Student: The target is the RTX toxin-activating lysine-acyltransferase from Pseudomonadota.

Target sequence: MKIENIDIISPELFPQETFNETEAFGALVWLWAVSPIYQHAGVQEAAVNILPVLKNGQFALFSSNGHPVAYCTWAYFDEETEWQYLQSNDVLRHSENWCSGNRMWLINWFAPFGDSRMMKRILVHLFPKREIRWLYHRGSEKGKRIMRFPALSKQ

Starting nanobody: QVQLQESGGGLVQAGGSLRLSCAASGRTFNIRGMGWYRQAPGKERELVATIGRKGKTYYADSVRGRFTIARDNAKNTVYLQMNSLNPEDTAVYYCNALSYSDDGDDVTDYWGQGTQVTVSS

Predicted starting complex, target first:
Amino acid sequence: MKIENIDIISPELFPQETFNETEAFGALVWLWAVSPIYQHAGVQEAAVNILPVLKNGQFALFSSNGHPVAYCTWAYFDEETEWQYLQSNDVLRHSENWCSGNRMWLINWFAPFGDSRMMKRILVHLFPKREIRWLYHRGSEKGKRIMRFPALSKQ
Amino acid sequence: QVQLQESGGGLVQAGGSLRLSCAASGRTFNIRGMGWYRQAPGKERELVATIGRKGKTYYADSVRGRFTIARDNAKNTVYLQMNSLNPEDTAVYYCNALSYSDDGDDVTDYWGQGTQVTVSS
């Protein structure tokens, strides 16, 4: 799919489109390699984190002019899996926890070239009626905050 | 605030069992998850097991099948039954409680003081 001149691969969002899993894996690993946070990760760590989302299709890979520029992943939690994730993200090592309920959570967010605004704009367009949650750690705070987008409540 | 009080640690032979307890007091209404972490000397604190208010459990791979977490919501108490202990289970075990703020947007971890578990050969 192409939106705002950005190519997007997402099996969940575009189920009629085919994609090459090996090429997607390579693109995601390449984004790891150029990210300051993950550039020192081993191949096995990358495989453990990337392969489950390639299999469940709960990702979006963004490419500009034929080059990978960013990706994100998401999970759908029930109430108790959300609580467990807030205690430890190790719960996502079990594939069943990626889709346990209807609460959408951003899990990974890779924007090594500064494309976060583009990613957010496109995701909001692709999930127009969906509350999206993510975890925020403030540098000066000891706690965690659940961020929500859009901030509008359906209640 | 939430206070956590642990008990049940000690010395045990390899293959033995221990049962840890942790009672929560204070503002317990907003506690959603409780669990156990452990820290061996020179290592980072690691998750052992968690249990939600409705009873969903998670176990680290290293303890799955040997440890059982249980929760008594009326007493705000979590238990860890540790069976088939081996020397690699030697650590300080910390009780943890996950509490939401009243508005539901802030999440705070509370920790106990820790209880030593030592497994000898």

Tutor: Every binding outcome here is computed from predicted structures, and neither outcomes nor structures are measured.

Student: Counting sequentially along each chain, the first variant gives the binder G33D in CDR1 and N96R in CDR3. What happens?

Tutor: The pair is predicted to destabilize the complex, so the parent sequence stays. Binder G33 grazes target Q87, and N96 hydrogen-bonds to it. The variant has no reliable pose; larger, charged side chains may crowd that glutamine, but neither edit can be blamed individually.

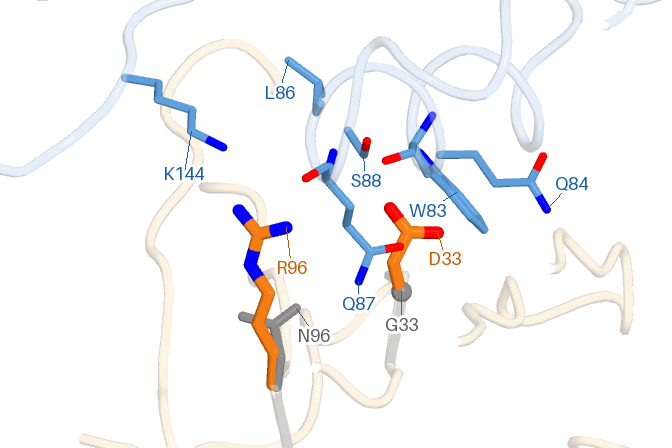
G33D and N96R are overlaid on the parent pose near target W83 and Q87, with old side chains gray, new ones orange and target residues blue. The close-ups each come from a single predicted structure, whose polar contacts are dashed; the text counts only contacts that most of the models share.

Student: What about K56A in CDR2?

Tutor: It is predicted to be harmful and is dropped. The lysine forms a salt bridge with target D78, hydrogen-bonds to T81, and meets E80 and Q84 through packing and backbone hydrogen bonds. Alanine's placement is uncertain, but it is probably too short to replace the side-chain contacts.

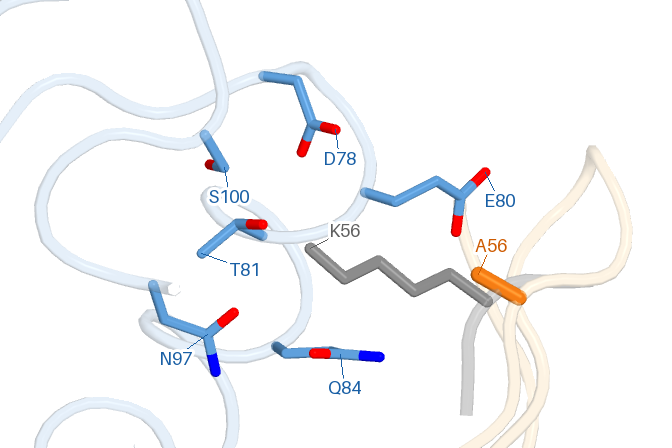
K56A is shown beside target D78, E80, T81 and Q84.

Student: And G52K with K56R, both in CDR2?

Tutor: Together they are predicted to destabilize the complex, and neither is kept. Binder G52 lightly touches target E80 and W83, where a lysine may not fit. Arginine preserves the charge at 56, but without a dependable pose the two effects remain tangled.

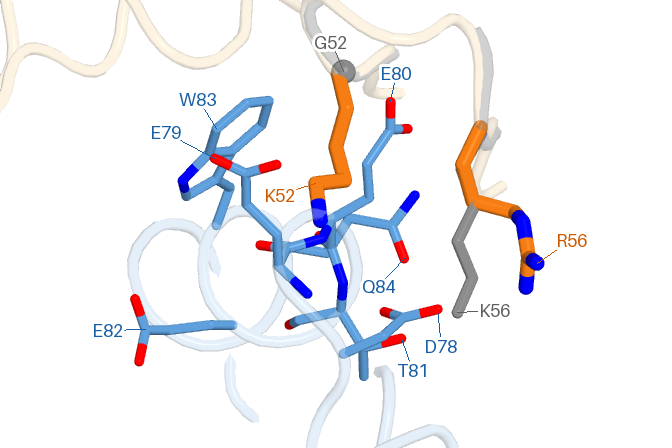
G52K and K56R are overlaid on the parent pose near target D78, E80 and W83.

Student: How does G52R fare with L98Y in CDR3?

Tutor: This combination is predicted to be harmful, so it is discarded. Binder L98 nestles against target W83, L86 and Q87. The new contacts are unclear, and added bulk at either position could disturb the fit around W83.

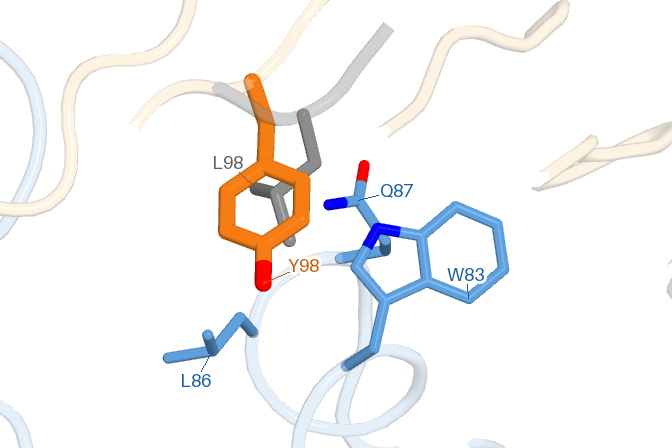
L98Y is shown with target W83, L86 and Q87.

Student: What about T57N in CDR2 with L98F?

Tutor: These edits are also predicted to destabilize the complex and are left behind. Binder T57 only brushes target Q84, while L98 packs closely. That makes the rigid phenylalanine ring a plausible culprit, though no trustworthy pose confirms it.

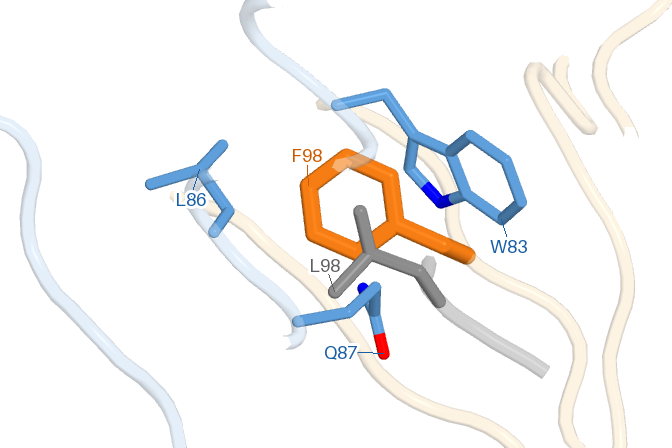
L98F appears beside target W83, L86 and Q87.

Student: What does G35L do in CDR1?

Tutor: It is predicted to be harmful, so glycine stays. Binder G35 just reaches target Q87. The variant cannot be placed with confidence, and there may simply be no room for leucine.

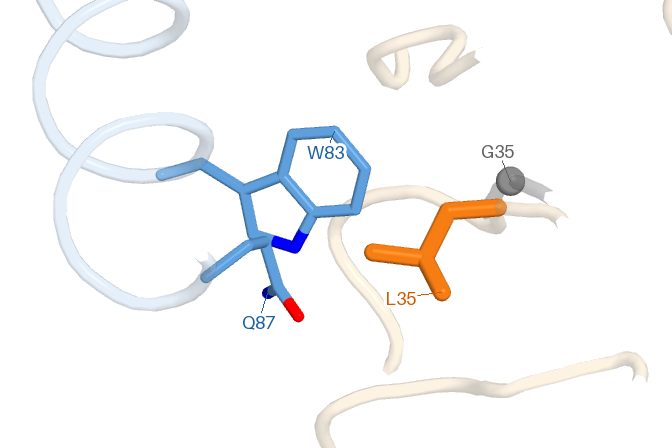
G35L is shown near target W83 and Q87.

Student: And D105T with D106E in CDR3?

Tutor: They are predicted to be harmless, with no clear gain, so the parent sequence stands. Threonine keeps the backbone hydrogen bond to target I146 but loses the salt bridge to R148. Glutamate retains the bridge to target R145 and adds one to R138, while binder R32 pairs with target E79. These gains and losses may cancel.

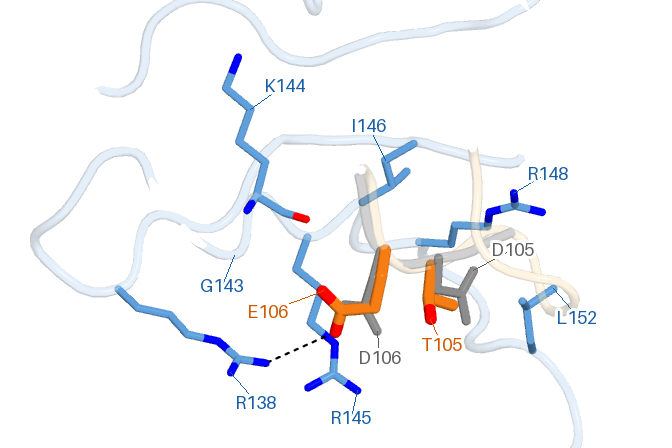
D105T and D106E appear with target R138, R145, I146 and R148.

Student: What about V107Q, further along that loop?

Tutor: Glutamine there is predicted to destabilize the complex and is not adopted. Valine packs against target K144 and I146 and shares a backbone hydrogen bond with K144. The new geometry is unresolved, but a flexible polar side chain probably suits those hydrocarbon surfaces less well.

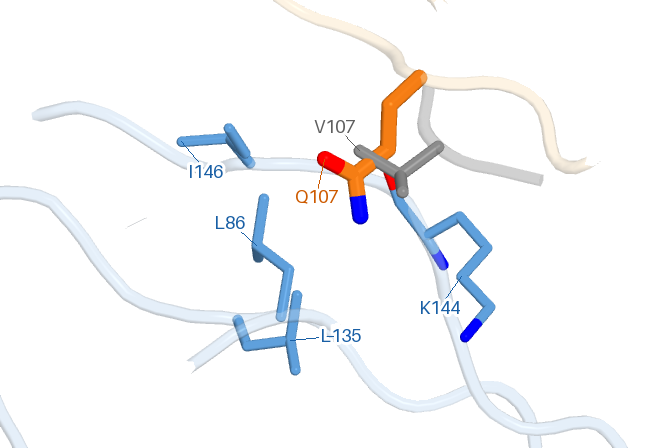
V107Q is shown near target K144 and I146.

Student: What happens with L98D alone?

Tutor: That edit is predicted to be harmful, and leucine remains. No reliable pose emerges, but replacing its packing against target W83, L86 and Q87 with a charged group likely costs hydrophobic contact. Burying a carboxylate also strips away its water.

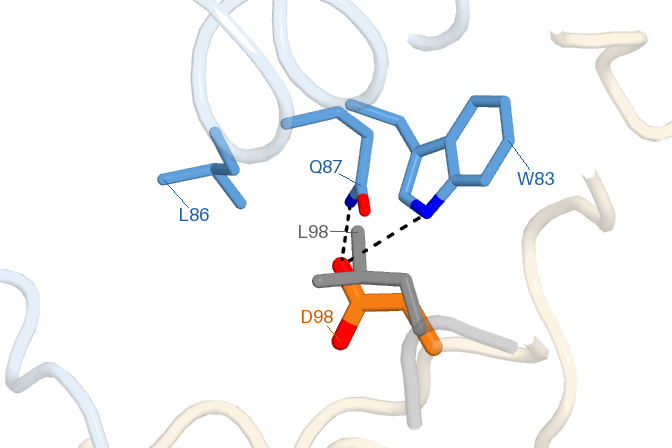
L98D appears with target W83, L86 and Q87.

Student: How about T50N in CDR2 with G104L in CDR3?

Tutor: This pair is predicted to stabilize the complex, and the variant becomes the parent sequence. Threonine packs against target Q87, whereas asparagine rests on W83 and hydrogen-bonds to Q84. Binder position 104 goes from skimming target I146 and R148 to a backbone hydrogen bond with R148. Either edit could be responsible.

Elsewhere, binder R32 gains a salt bridge to target E79 but approaches the like-charged R103. Binder K56 loses its bridge to target D78, and binder Y58 its packing on target H94.

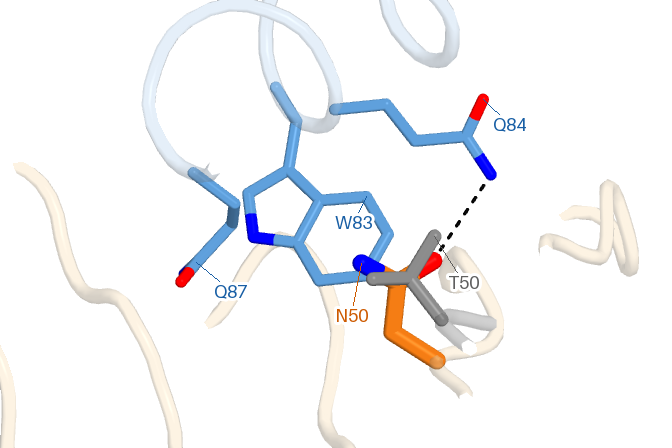
T50N is shown with target W83, Q84 and Q87.

Student: What do D103G and D106G do in CDR3?

Tutor: They are predicted to destabilize the complex, so both aspartates stay. Binder D103 has no consistent target contact, but D106 forms salt bridges with target R138 and R145. The variant's pose is uncertain; losing that charge or loosening the loop with glycines could explain the result.

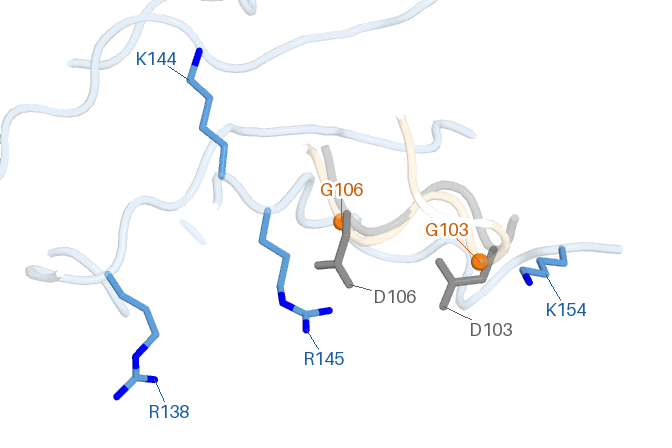
D103G and D106G appear with target R138 and R145.

Student: And G33F by itself?

Tutor: It is predicted to be very harmful and is rejected. In this parent sequence, binder G33 lies just against target W83. No convincing pose accommodates the ring, which suggests that glycine's lack of a side chain leaves needed space.

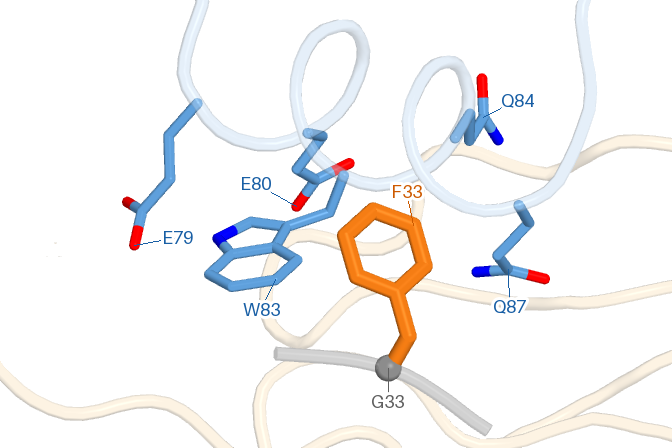
G33F is shown near target E80, W83 and Q84.

Student: What about D102T in CDR3?

Tutor: This one is predicted to be harmless, but it offers no clear advantage and is not carried forward. Aspartate has no lasting contact here, while threonine makes a backbone hydrogen bond to target R148. Binder Y100 also gains packing on target W83, and binder D109 a salt bridge to target K144. The added contacts do not explain the flat outcome.

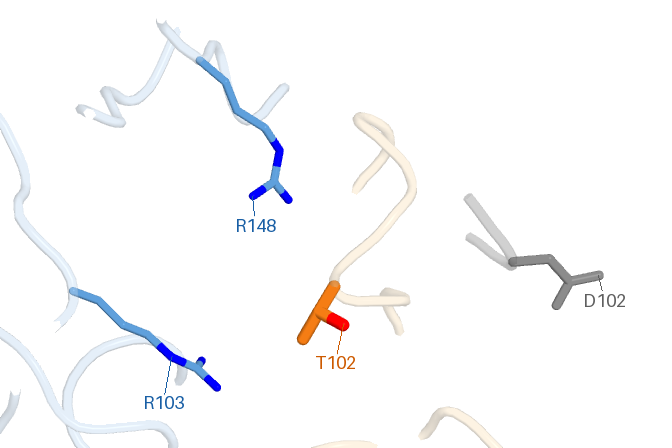
D102T appears near target R103 and R148, with the parent binder overlaid on the variant's pose.

Student: And T57V in CDR2?

Tutor: It is predicted to leave stability about the same, so threonine stays. Both similarly shaped side chains only graze target Q84, suggesting that the hydroxyl matters little. Binder D109 again pairs with target K144.

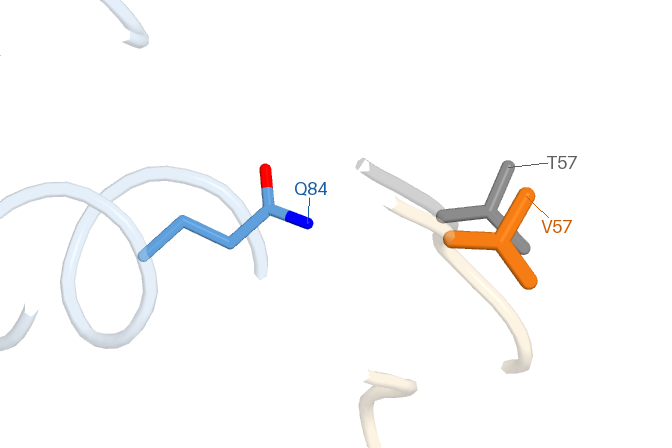
T57V is shown beside target Q84.

Student: What does D105L do in CDR3?

Tutor: It is predicted to stabilize the complex greatly and joins the parent sequence. Aspartate's backbone hydrogen bond to target I146 and salt bridge to R148 give way to leucine packing against I146, R148 and L152. This patch seems to reward hydrophobic contact, which even arginine's long stalk can offer.

Nearby, binder Y100 gains packing on target E82, and binder D102 bridges to target R103, though it nears the like-charged E82. Binder L104 loses its backbone bond to target R148.

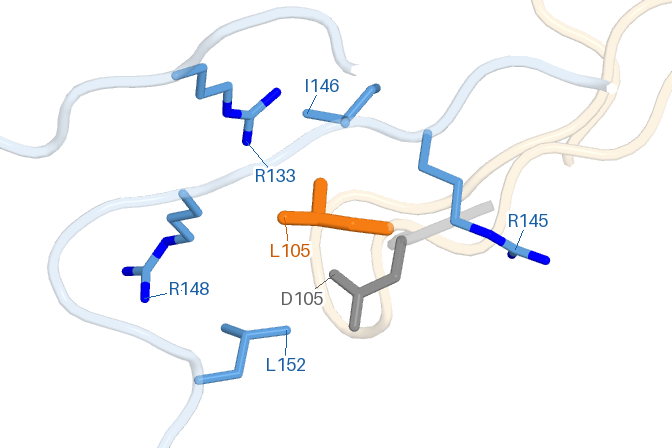
D105L appears with target I146, R148 and L152.

Student: How does G33I fare with K56Y?

Tutor: The pair is predicted to destabilize the complex severely and is dropped. Binder G33 sits lightly against target W83, while binder K56 packs along target E80, T81 and Q84 and hydrogen-bonds to N97. The new contacts cannot be assigned. Crowding at 33 would agree with G33F, but tyrosine may contribute too.

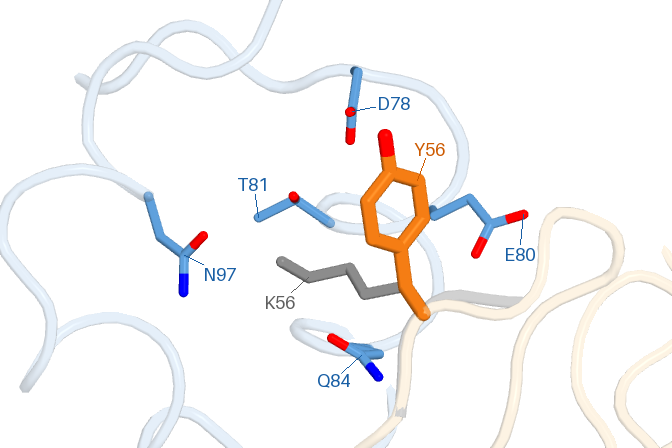
K56Y is overlaid on the parent pose near target E80, T81, Q84 and N97.

Student: And K56R with L104S?

Tutor: These edits are predicted to be helpful, and both are kept. Arginine preserves lysine's contacts and adds hydrogen bonds to target T81 and Q84, as its broad guanidinium group allows. Binder position 104 scarcely reaches target L152 as either leucine or serine. The contacts point toward arginine, although no variant isolates it. Its earlier setback may therefore reflect G52K or the different parent sequence.

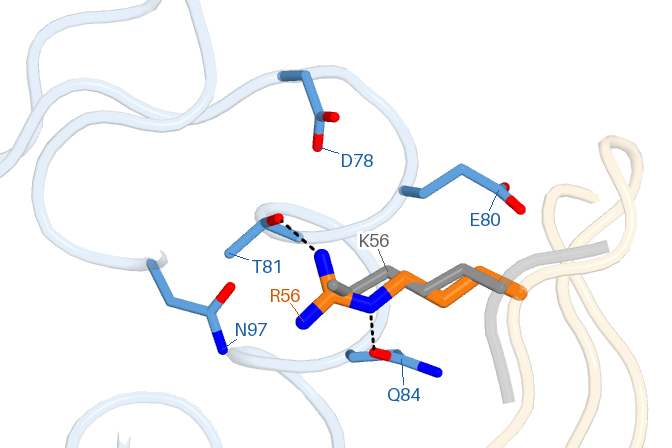
K56R is shown with target E80, T81, Q84 and N97.

Student: Which design comes out best overall?

Tutor: The one carrying T50N, K56R, G104S and D105L. It is predicted to form a far more stable complex than the starting nanobody, with moderate confidence in the modelled interface.

Final sequence: QVQLQESGGGLVQAGGSLRLSCAASGRTFNIRGMGWYRQAPGKERELVANIGRKGRTYYADSVRGRFTIARDNAKNTVYLQMNSLNPEDTAVYYCNALSYSDDSLDVTDYWGQGTQVTVSS

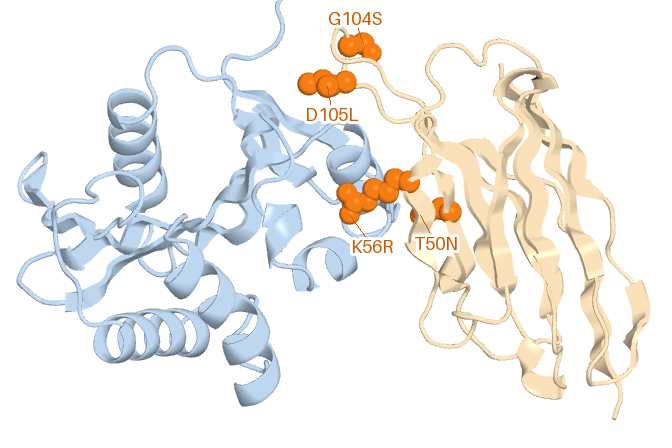
The whole final complex shows the target in pale blue and the binder in pale orange, with side chains that differ from the start as orange spheres.

Student: So what does this target want from a binder?

Tutor: The predictions favor hydrogen bonding and close packing along the target helix from E79 to Q87. Binder R56 supplies a long hydrogen-bond donor, N50 a compact amide, L98 an aliphatic surface against target W83 and L86, and Y100 an aromatic ring reaching toward target I146.

Around I146, they favor hydrophobic side chains at binder positions 105 and 107. Salt bridges complete the modelled interface: binder R32 and R53 with target E79, and binder D61, D102 and D109 with target R93, R103 and K144, respectively.

They disfavor bulk at binder G33 and G35, alanine at 56, aspartate at 98 and glutamine at 107. Large residues at 52, aromatic rings at 98 and glycines at 103 and 106 also look unfavorable, though that evidence comes only from paired edits.